# Editing a nanobody against a winged helix-turn-helix regulator

A methionine on a target strand, flanked by acidic residues and another methionine, marked the site occupied by this nanobody. The target was a winged helix-turn-helix transcriptional regulator from candidate-phyla bacteria, possibly a single domain of it. All structures were computed, and every statement about binding came from a predicted score rather than a measurement.

Target sequence: MLLEKQIEKLQKKVRSEESGYPLMFSALGDNGRFAIFKLLTEHKDLCVTDISRILNVSVPAASHQLKVLETAGLVLRERMGQMICYCIKKDDPTVRVLLKMFK

Starting nanobody: QVQLQESGGGLVQAGGSLRLSCAASGSTFDVMGMTWYRQAPGKQREWVATMLSSGRLHYASSVEGRFTLSRDNAKNTVYLQMNSLKPEDTAVYYCNLRRGGESYWGQGTQVTVSS

Folding the sequences together gives this model.
Amino acid sequence: MLLEKQIEKLQKKVRSEESGYPLMFSALGDNGRFAIFKLLTEHKDLCVTDISRILNVSVPAASHQLKVLETAGLVLRERMGQMICYCIKKDDPTVRVLLKMFK
Amino acid sequence: QVQLQESGGGLVQAGGSLRLSCAASGSTFDVMGMTWYRQAPGKQREWVATMLSSGRLHYASSVEGRFTLSRDNAKNTVYLQMNSLKPEDTAVYYCNLRRGGESYWGQGTQVTVSS
Repeated sequence: MLLEKQIEKLQKKVRSEESGYPLMFSALGDNGRFAIFKLLTEHKDLCVTDISRILNVSVPAASHQLKVLETAGLVLRERMGQMICYCIKKDDPTVRVLLKMFK
Repeated sequence: QVQLQESGGGLVQAGGSLRLSCAASGSTFDVMGMTWYRQAPGKQREWVATMLSSGRLHYASSVEGRFTLSRDNAKNTVYLQMNSLKPEDTAVYYCNLRRGGESYWGQGTQVTVSS
């Protein structure tokens, strides 16, 4: 059983902690988005049109799912001439920890 | 930090050829690819060609068949071979590299095609 002083310490810790994990797991909790994320861990230069063709969905549908992953901080959107492509946000410390699950 | 240096521009007669180089220095880890743009006086900058990190190549319709991308990974350099040059190819050519949401540009190299 924890002491009252220990309880107070943990209350402050819980209230002050911020984590990117809840939003990231929520975004990955969909079969389609998980599949897209996994593809991006395996290939650096997939564009929206590639993902649309691989998953056999419309370009708008692929784009929407990629935007959800981007908003969750998992991937970066990159304009490459006339193409829109995505890559893993590898520089994010939370994403780096998450990526260990895919090795 | 990534630094880009274009070279290989110059004056050439119509129908001639030039090879542009874009040398990258600094950290190029996680680079998605390299893109060539060009800008003629009084015009908007236009996309010319892109090499994705996988080696996949994409060209603007106005240059396809005449321009060819290649690379030397040991030198971190992408080349744009420009054949059958036309006066309308006259422009300052820029290379662009995107990494981690950042955009890096060279200073440009002038290409002038005389008729």

Numbering is sequential along each chain and follows no antibody scheme. In the starting model, binder M32, T50, L52 and R98 surrounded that methionine, target M80. Binder S54 and R56 engaged target D45, while R98 and G101 engaged target E78. Each step edited the binder and was compared with the best design so far.

## G100M

G100M, in CDR3, was predicted to diminish binding. The glycine had only grazed target L76 and E78, whereas methionine lay against L76, C87, K89, K90 and D91. Binder M32 lost contact with target D45. A nonpolar side chain may have been a poor match for this largely charged patch.

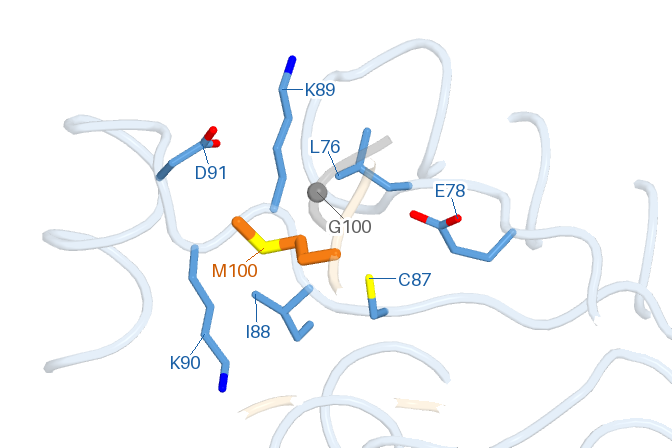
G100M beside target L76, K90 and D91, with the old side chain gray, the new one orange and target residues blue. In every panel, a dashed line is a polar contact in that particular model; the description keeps to bonds found in a majority of the models.

## G33R + G101S

G33R + G101S was far inferior by the score. Binder G33 in CDR1 had skimmed target M80, and the backbone of G101 in CDR3 had hydrogen-bonded to target E78. The variant could not be placed reliably. Either glycine may have occupied a space too tight for a side chain.

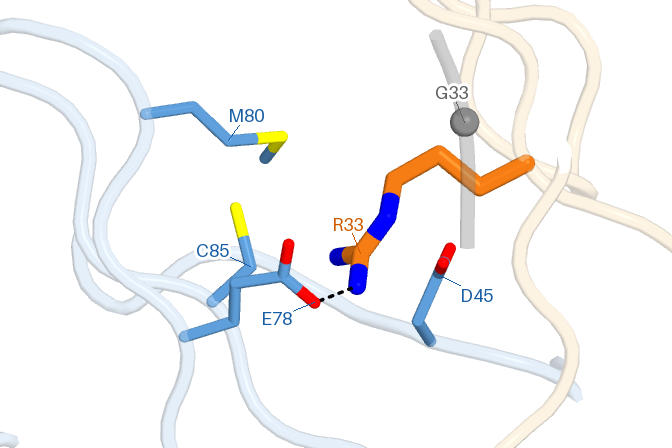
G33R near target E78 and M80.

## S53Y + R98S

S53Y + R98S was predicted to be deleterious. The pair enlarged a CDR2 residue at the fringe of target K44 and D45, and removed the CDR3 arginine that paired with E78 and rested on M80. The resulting pose was uncertain, leaving the cause unresolved.

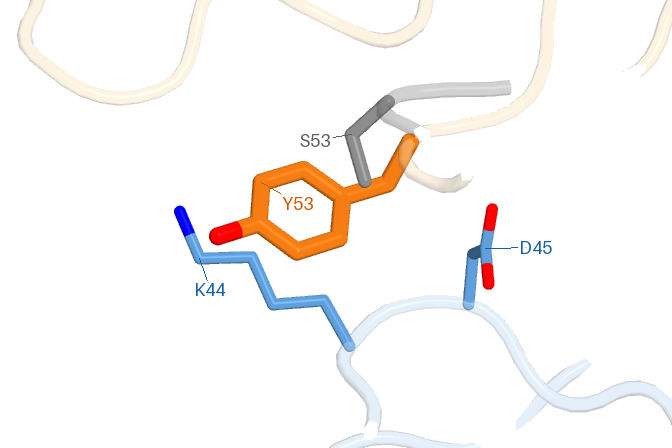
S53Y near target K44 and D45, with the variant laid onto the earlier design's pose.

## S53T + R56A

S53T + R56A was predicted to diminish binding sharply, and no dependable complex emerged. Binder R56 in CDR2 had formed salt bridges with target D45 and D50 and a hydrogen bond to the D45 backbone. Losing these was a likelier cause than the modest change at peripheral position 53.

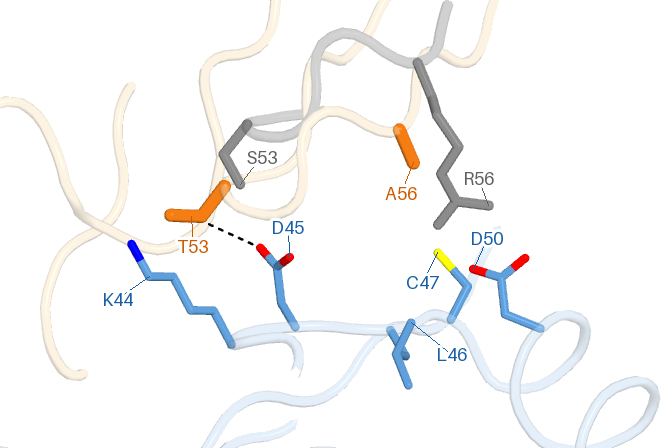
S53T + R56A near target K44, D45 and D50.

## M32V + S53E

M32V + S53E was inferior by the score. In CDR1, methionine had spanned target D45, E78, M80, C85, Y86 and C87, but valine reached only C87. The new glutamate placed a negative charge beside target D45. Lost packing and repulsion could both have contributed.

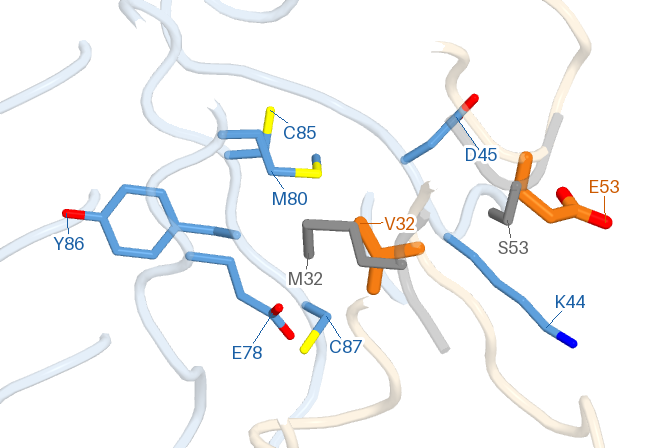
M32V + S53E near target D45, M80 and C87.

## R56A + H58F

The CDR2 pair R56A + H58F was predicted to be strongly deleterious and gave no trustworthy pose. It removed the arginine's bonds to target D45 and D50 and replaced the histidine resting on M83. The recurrence of R56A cast suspicion on that edit without isolating it.

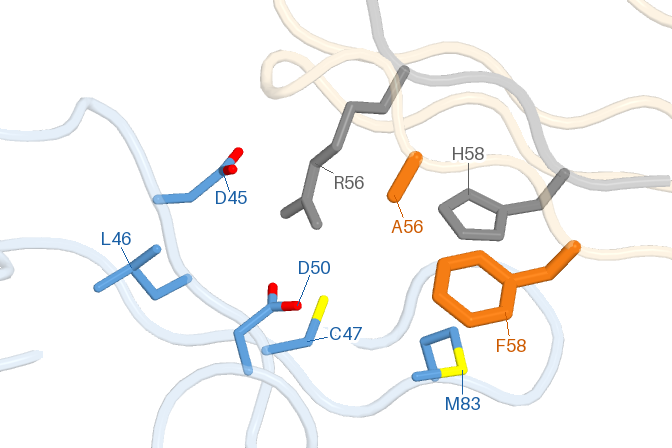
R56A + H58F near target D45, D50 and M83.

## L52I + G100Y

With L52I + G100Y, predicted binding fell steeply. Binder L52 in CDR2 had lain against target D45, M80 and M83, while G100 had made little contact. Altered branching at 52 or a bulky ring at 100 may have disturbed the fit, but the model was too uncertain to tell.

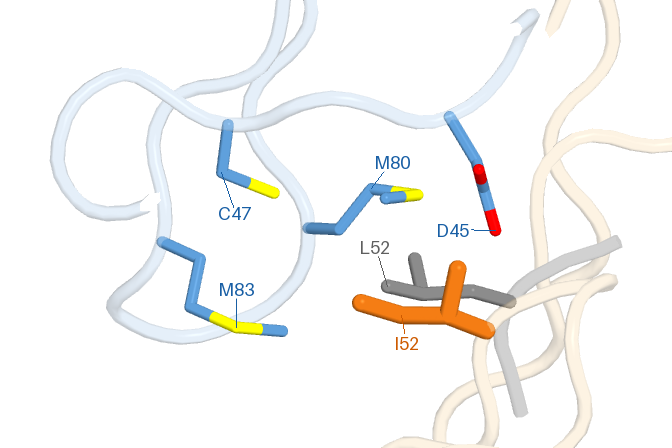
L52I near target D45, M80 and M83.

## T35Q

T35Q, in CDR1, was predicted to boost binding. Threonine had scarcely reached target M80. The longer glutamine packed against it and hydrogen-bonded to the backbone of G81 in the adjoining loop, which probably outweighed the lost contact between binder T50 and target M83. The edit was carried forward.

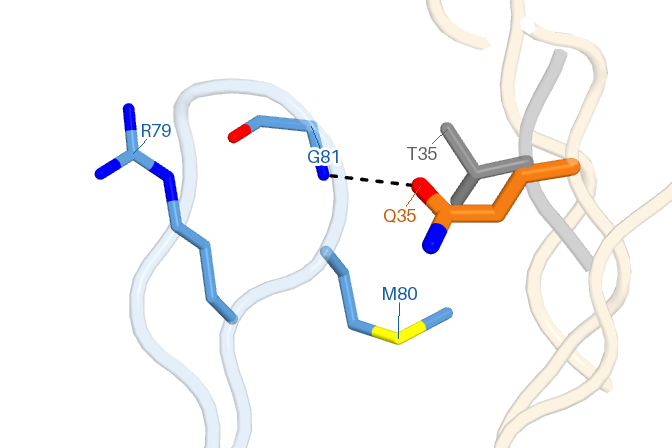
T35Q beside target R79, M80 and G81.

## T50S

T50S proved inferior by the score to the T35Q design. Without its methyl group, this CDR2 residue no longer packed against target M80 and only brushed M80 and G81. Binder R56 also lost its salt bridge to target D45, suggesting that the small gap loosened neighboring contacts.

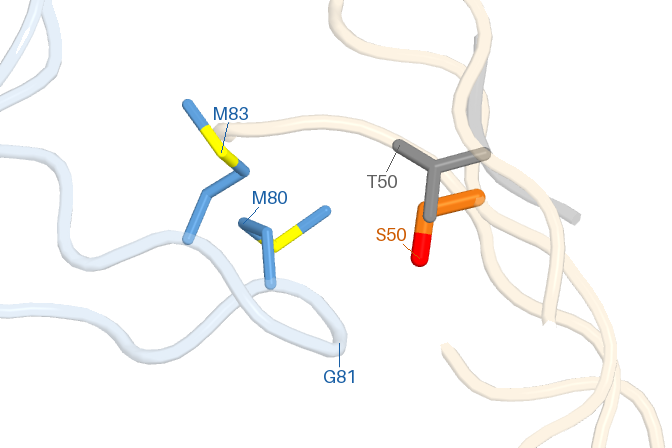
T50S near target M80, G81 and M83.

## M32D + T50R

M32D + T50R was predicted to be highly deleterious, and the pose became unreliable. Both original residues had touched target M80. Aspartate would have brought negative charge toward target D45 and E78, while arginine may have been too large for the threonine's space.

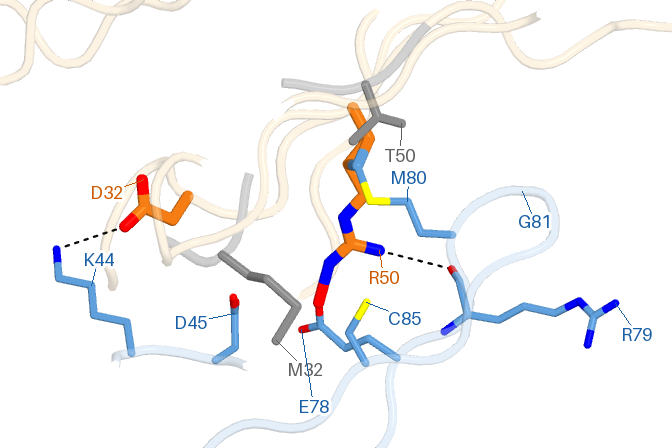
M32D + T50R near target D45, E78 and M80.

## L52F + G100Q

L52F + G100Q was superior by the score and became the best design so far. Phenylalanine kept the leucine's contacts with target D45, M80 and M83 and added C47 and C85. Where glycine had hardly touched, Q100 lay against target L76, K90 and D91 and hydrogen-bonded to the backbones of I88, K90 and D91, while its own backbone bonded to E78.

Binder R99 also gained a salt bridge to target D91, although M32 lost contact with target Y86 and C87. Both broader packing and new hydrogen bonds may have helped, and this step did not separate them.

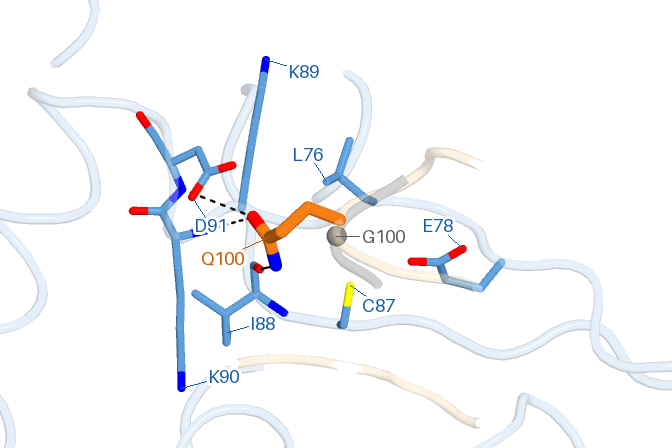
G100Q beside target L76, E78, I88, K90 and D91.

## G33W + R98Y

G33W + R98Y was predicted to diminish binding greatly. Large rings replaced a glycine at the edge of target M80 and the arginine that had paired with E78. No credible pose was found. Crowding was plausible, especially as both variants that enlarged G33 fared badly, though neither changed it alone.

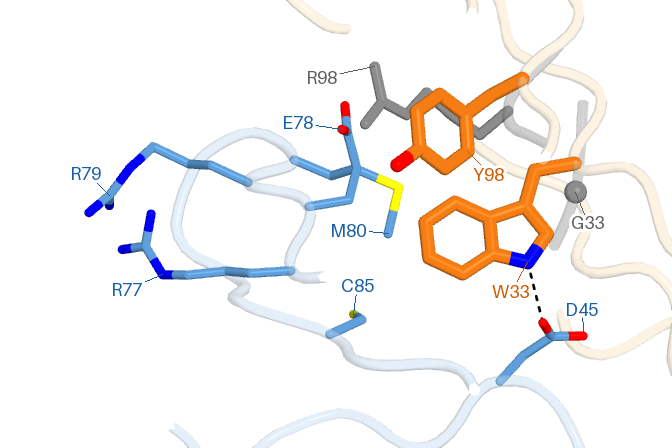
G33W + R98Y near target E78 and M80.

## R56A + Q100R

R56A + Q100R was far inferior by the score. Alanine made no lasting contact where R56 had held target D45 and D50. R100 formed a salt bridge with target D91 but gave up the glutamine's hydrogen bonds. Binder M32 lost target D45 and T50 lost M80, suggesting a wider disturbance.

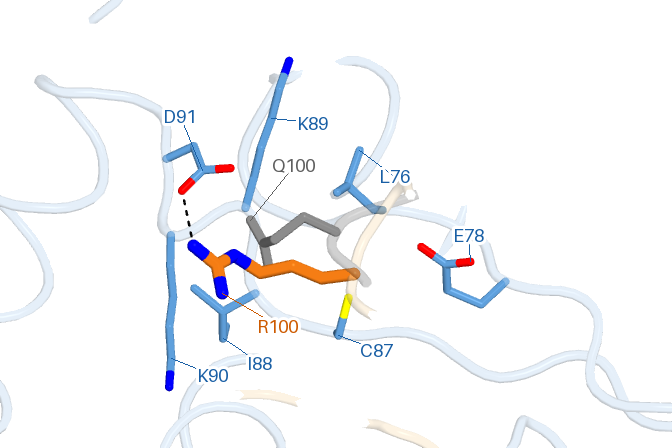
Q100R beside target L76, C87, K90 and D91.

## M32T + R98Q

M32T + R98Q was predicted to be beneficial, and both edits were kept. T32 gave up the methionine's contacts with target D45 and C85, but stayed against E78 and M80 and hydrogen-bonded to E78. Q98 preserved the arginine's packing on those residues without its salt bridge, and the backbone of binder R99 gained a hydrogen bond to E78. Neutral donors apparently served this glutamate well, although the contacts did not reveal which edit mattered more.

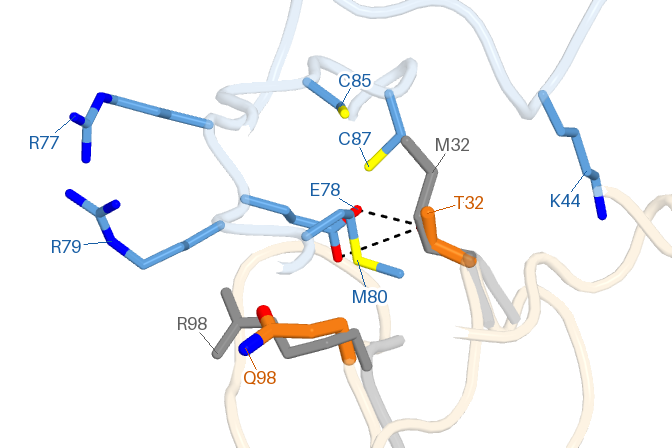
M32T + R98Q beside target E78 and M80.

## Q98S + Q100R

For Q98S + Q100R, the prediction was diminished binding. S98 remained on target M80 and traded packing against E78 for a hydrogen bond. R100 again paired with target D91, but lost the glutamine's hydrogen bonds and its packing on L76 and K90. The salt bridge seemed a poor exchange, though the serine may have shared responsibility.

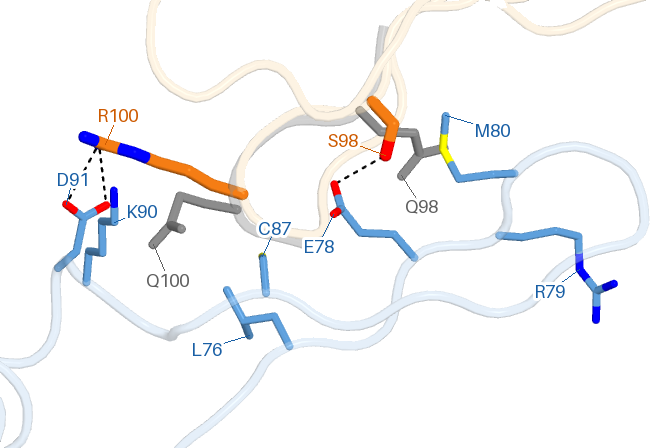
Q98S + Q100R beside target E78, M80 and D91.

## F52I

F52I was predicted to be markedly deleterious. Isoleucine still touched target D45, M80 and M83 but fell short of C47 and C85, and binder Q98 lost its packing on target E78. This single edit suggested that hydrophobicity was insufficient without the ring's reach.

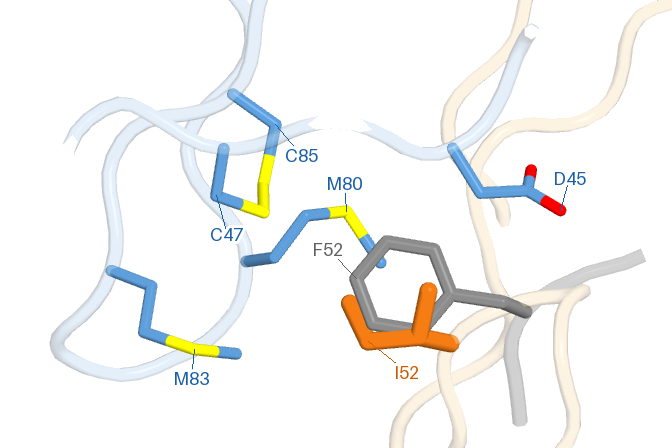
F52I near target C47, M80, M83 and C85.

## F52H

F52H was inferior by the score. Histidine hydrogen-bonded to target D45 and retained packing on D45 and M80, but lost C47, M83 and C85. Binder Q98 again lost contact with target E78. The smaller, polar ring probably covered this sulfur-rich patch less well than phenylalanine.

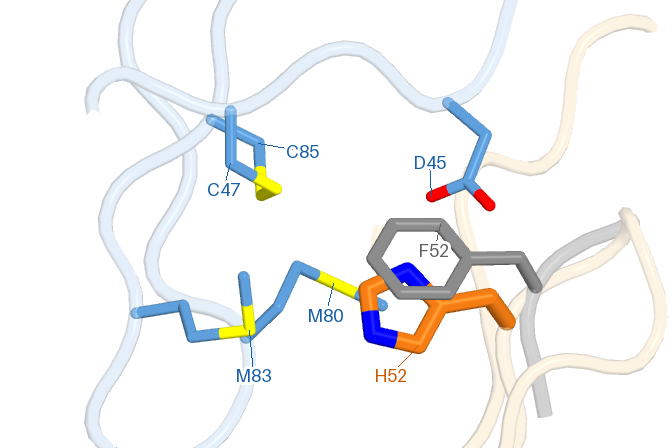
F52H near target D45, M80, M83 and C85.

## The resulting design

The best design overall carried M32T + T35Q + L52F + R98Q + G100Q. It was far superior to the start by the score, and its interface was modelled with confidence.

Final nanobody: QVQLQESGGGLVQAGGSLRLSCAASGSTFDVTGMQWYRQAPGKQREWVATMFSSGRLHYASSVEGRFTLSRDNAKNTVYLQMNSLKPEDTAVYYCNLQRQGESYWGQGTQVTVSS

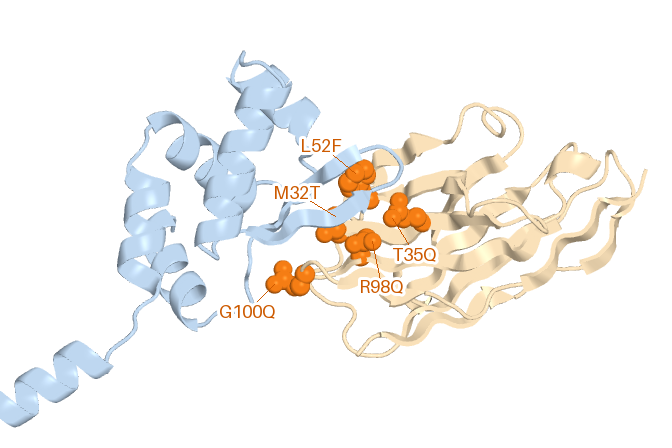
The whole final complex, with the target pale blue, the binder pale orange and side chains that differ from the start as orange spheres.

## What the target wants from a binder

The predictions favored close packing around target M80. Binder position 52 did best with phenylalanine, which covered target C47, M80, M83 and C85. Threonine was preferred to serine at 50, and glutamine at 35 combined packing with hydrogen bonds to the target's R79 and G81 backbone.

Around this center, the predictions favored polar side chains. Binder T32, Q98 and the CDR3 backbone accommodated target E78, while Q100 bonded to the backbone of target I88, K90 and D91. Binder S54 and R56 held the acidic D45 and D50 patch, and D30 and R99 paired with target K90 and D91, respectively.

Single edits argued against isoleucine or histidine at 52, serine at 50 and methionine at 100. Paired edits argued less conclusively against removing R56, enlarging G33, placing acids near target D45 or E78, and exchanging Q100 for arginine.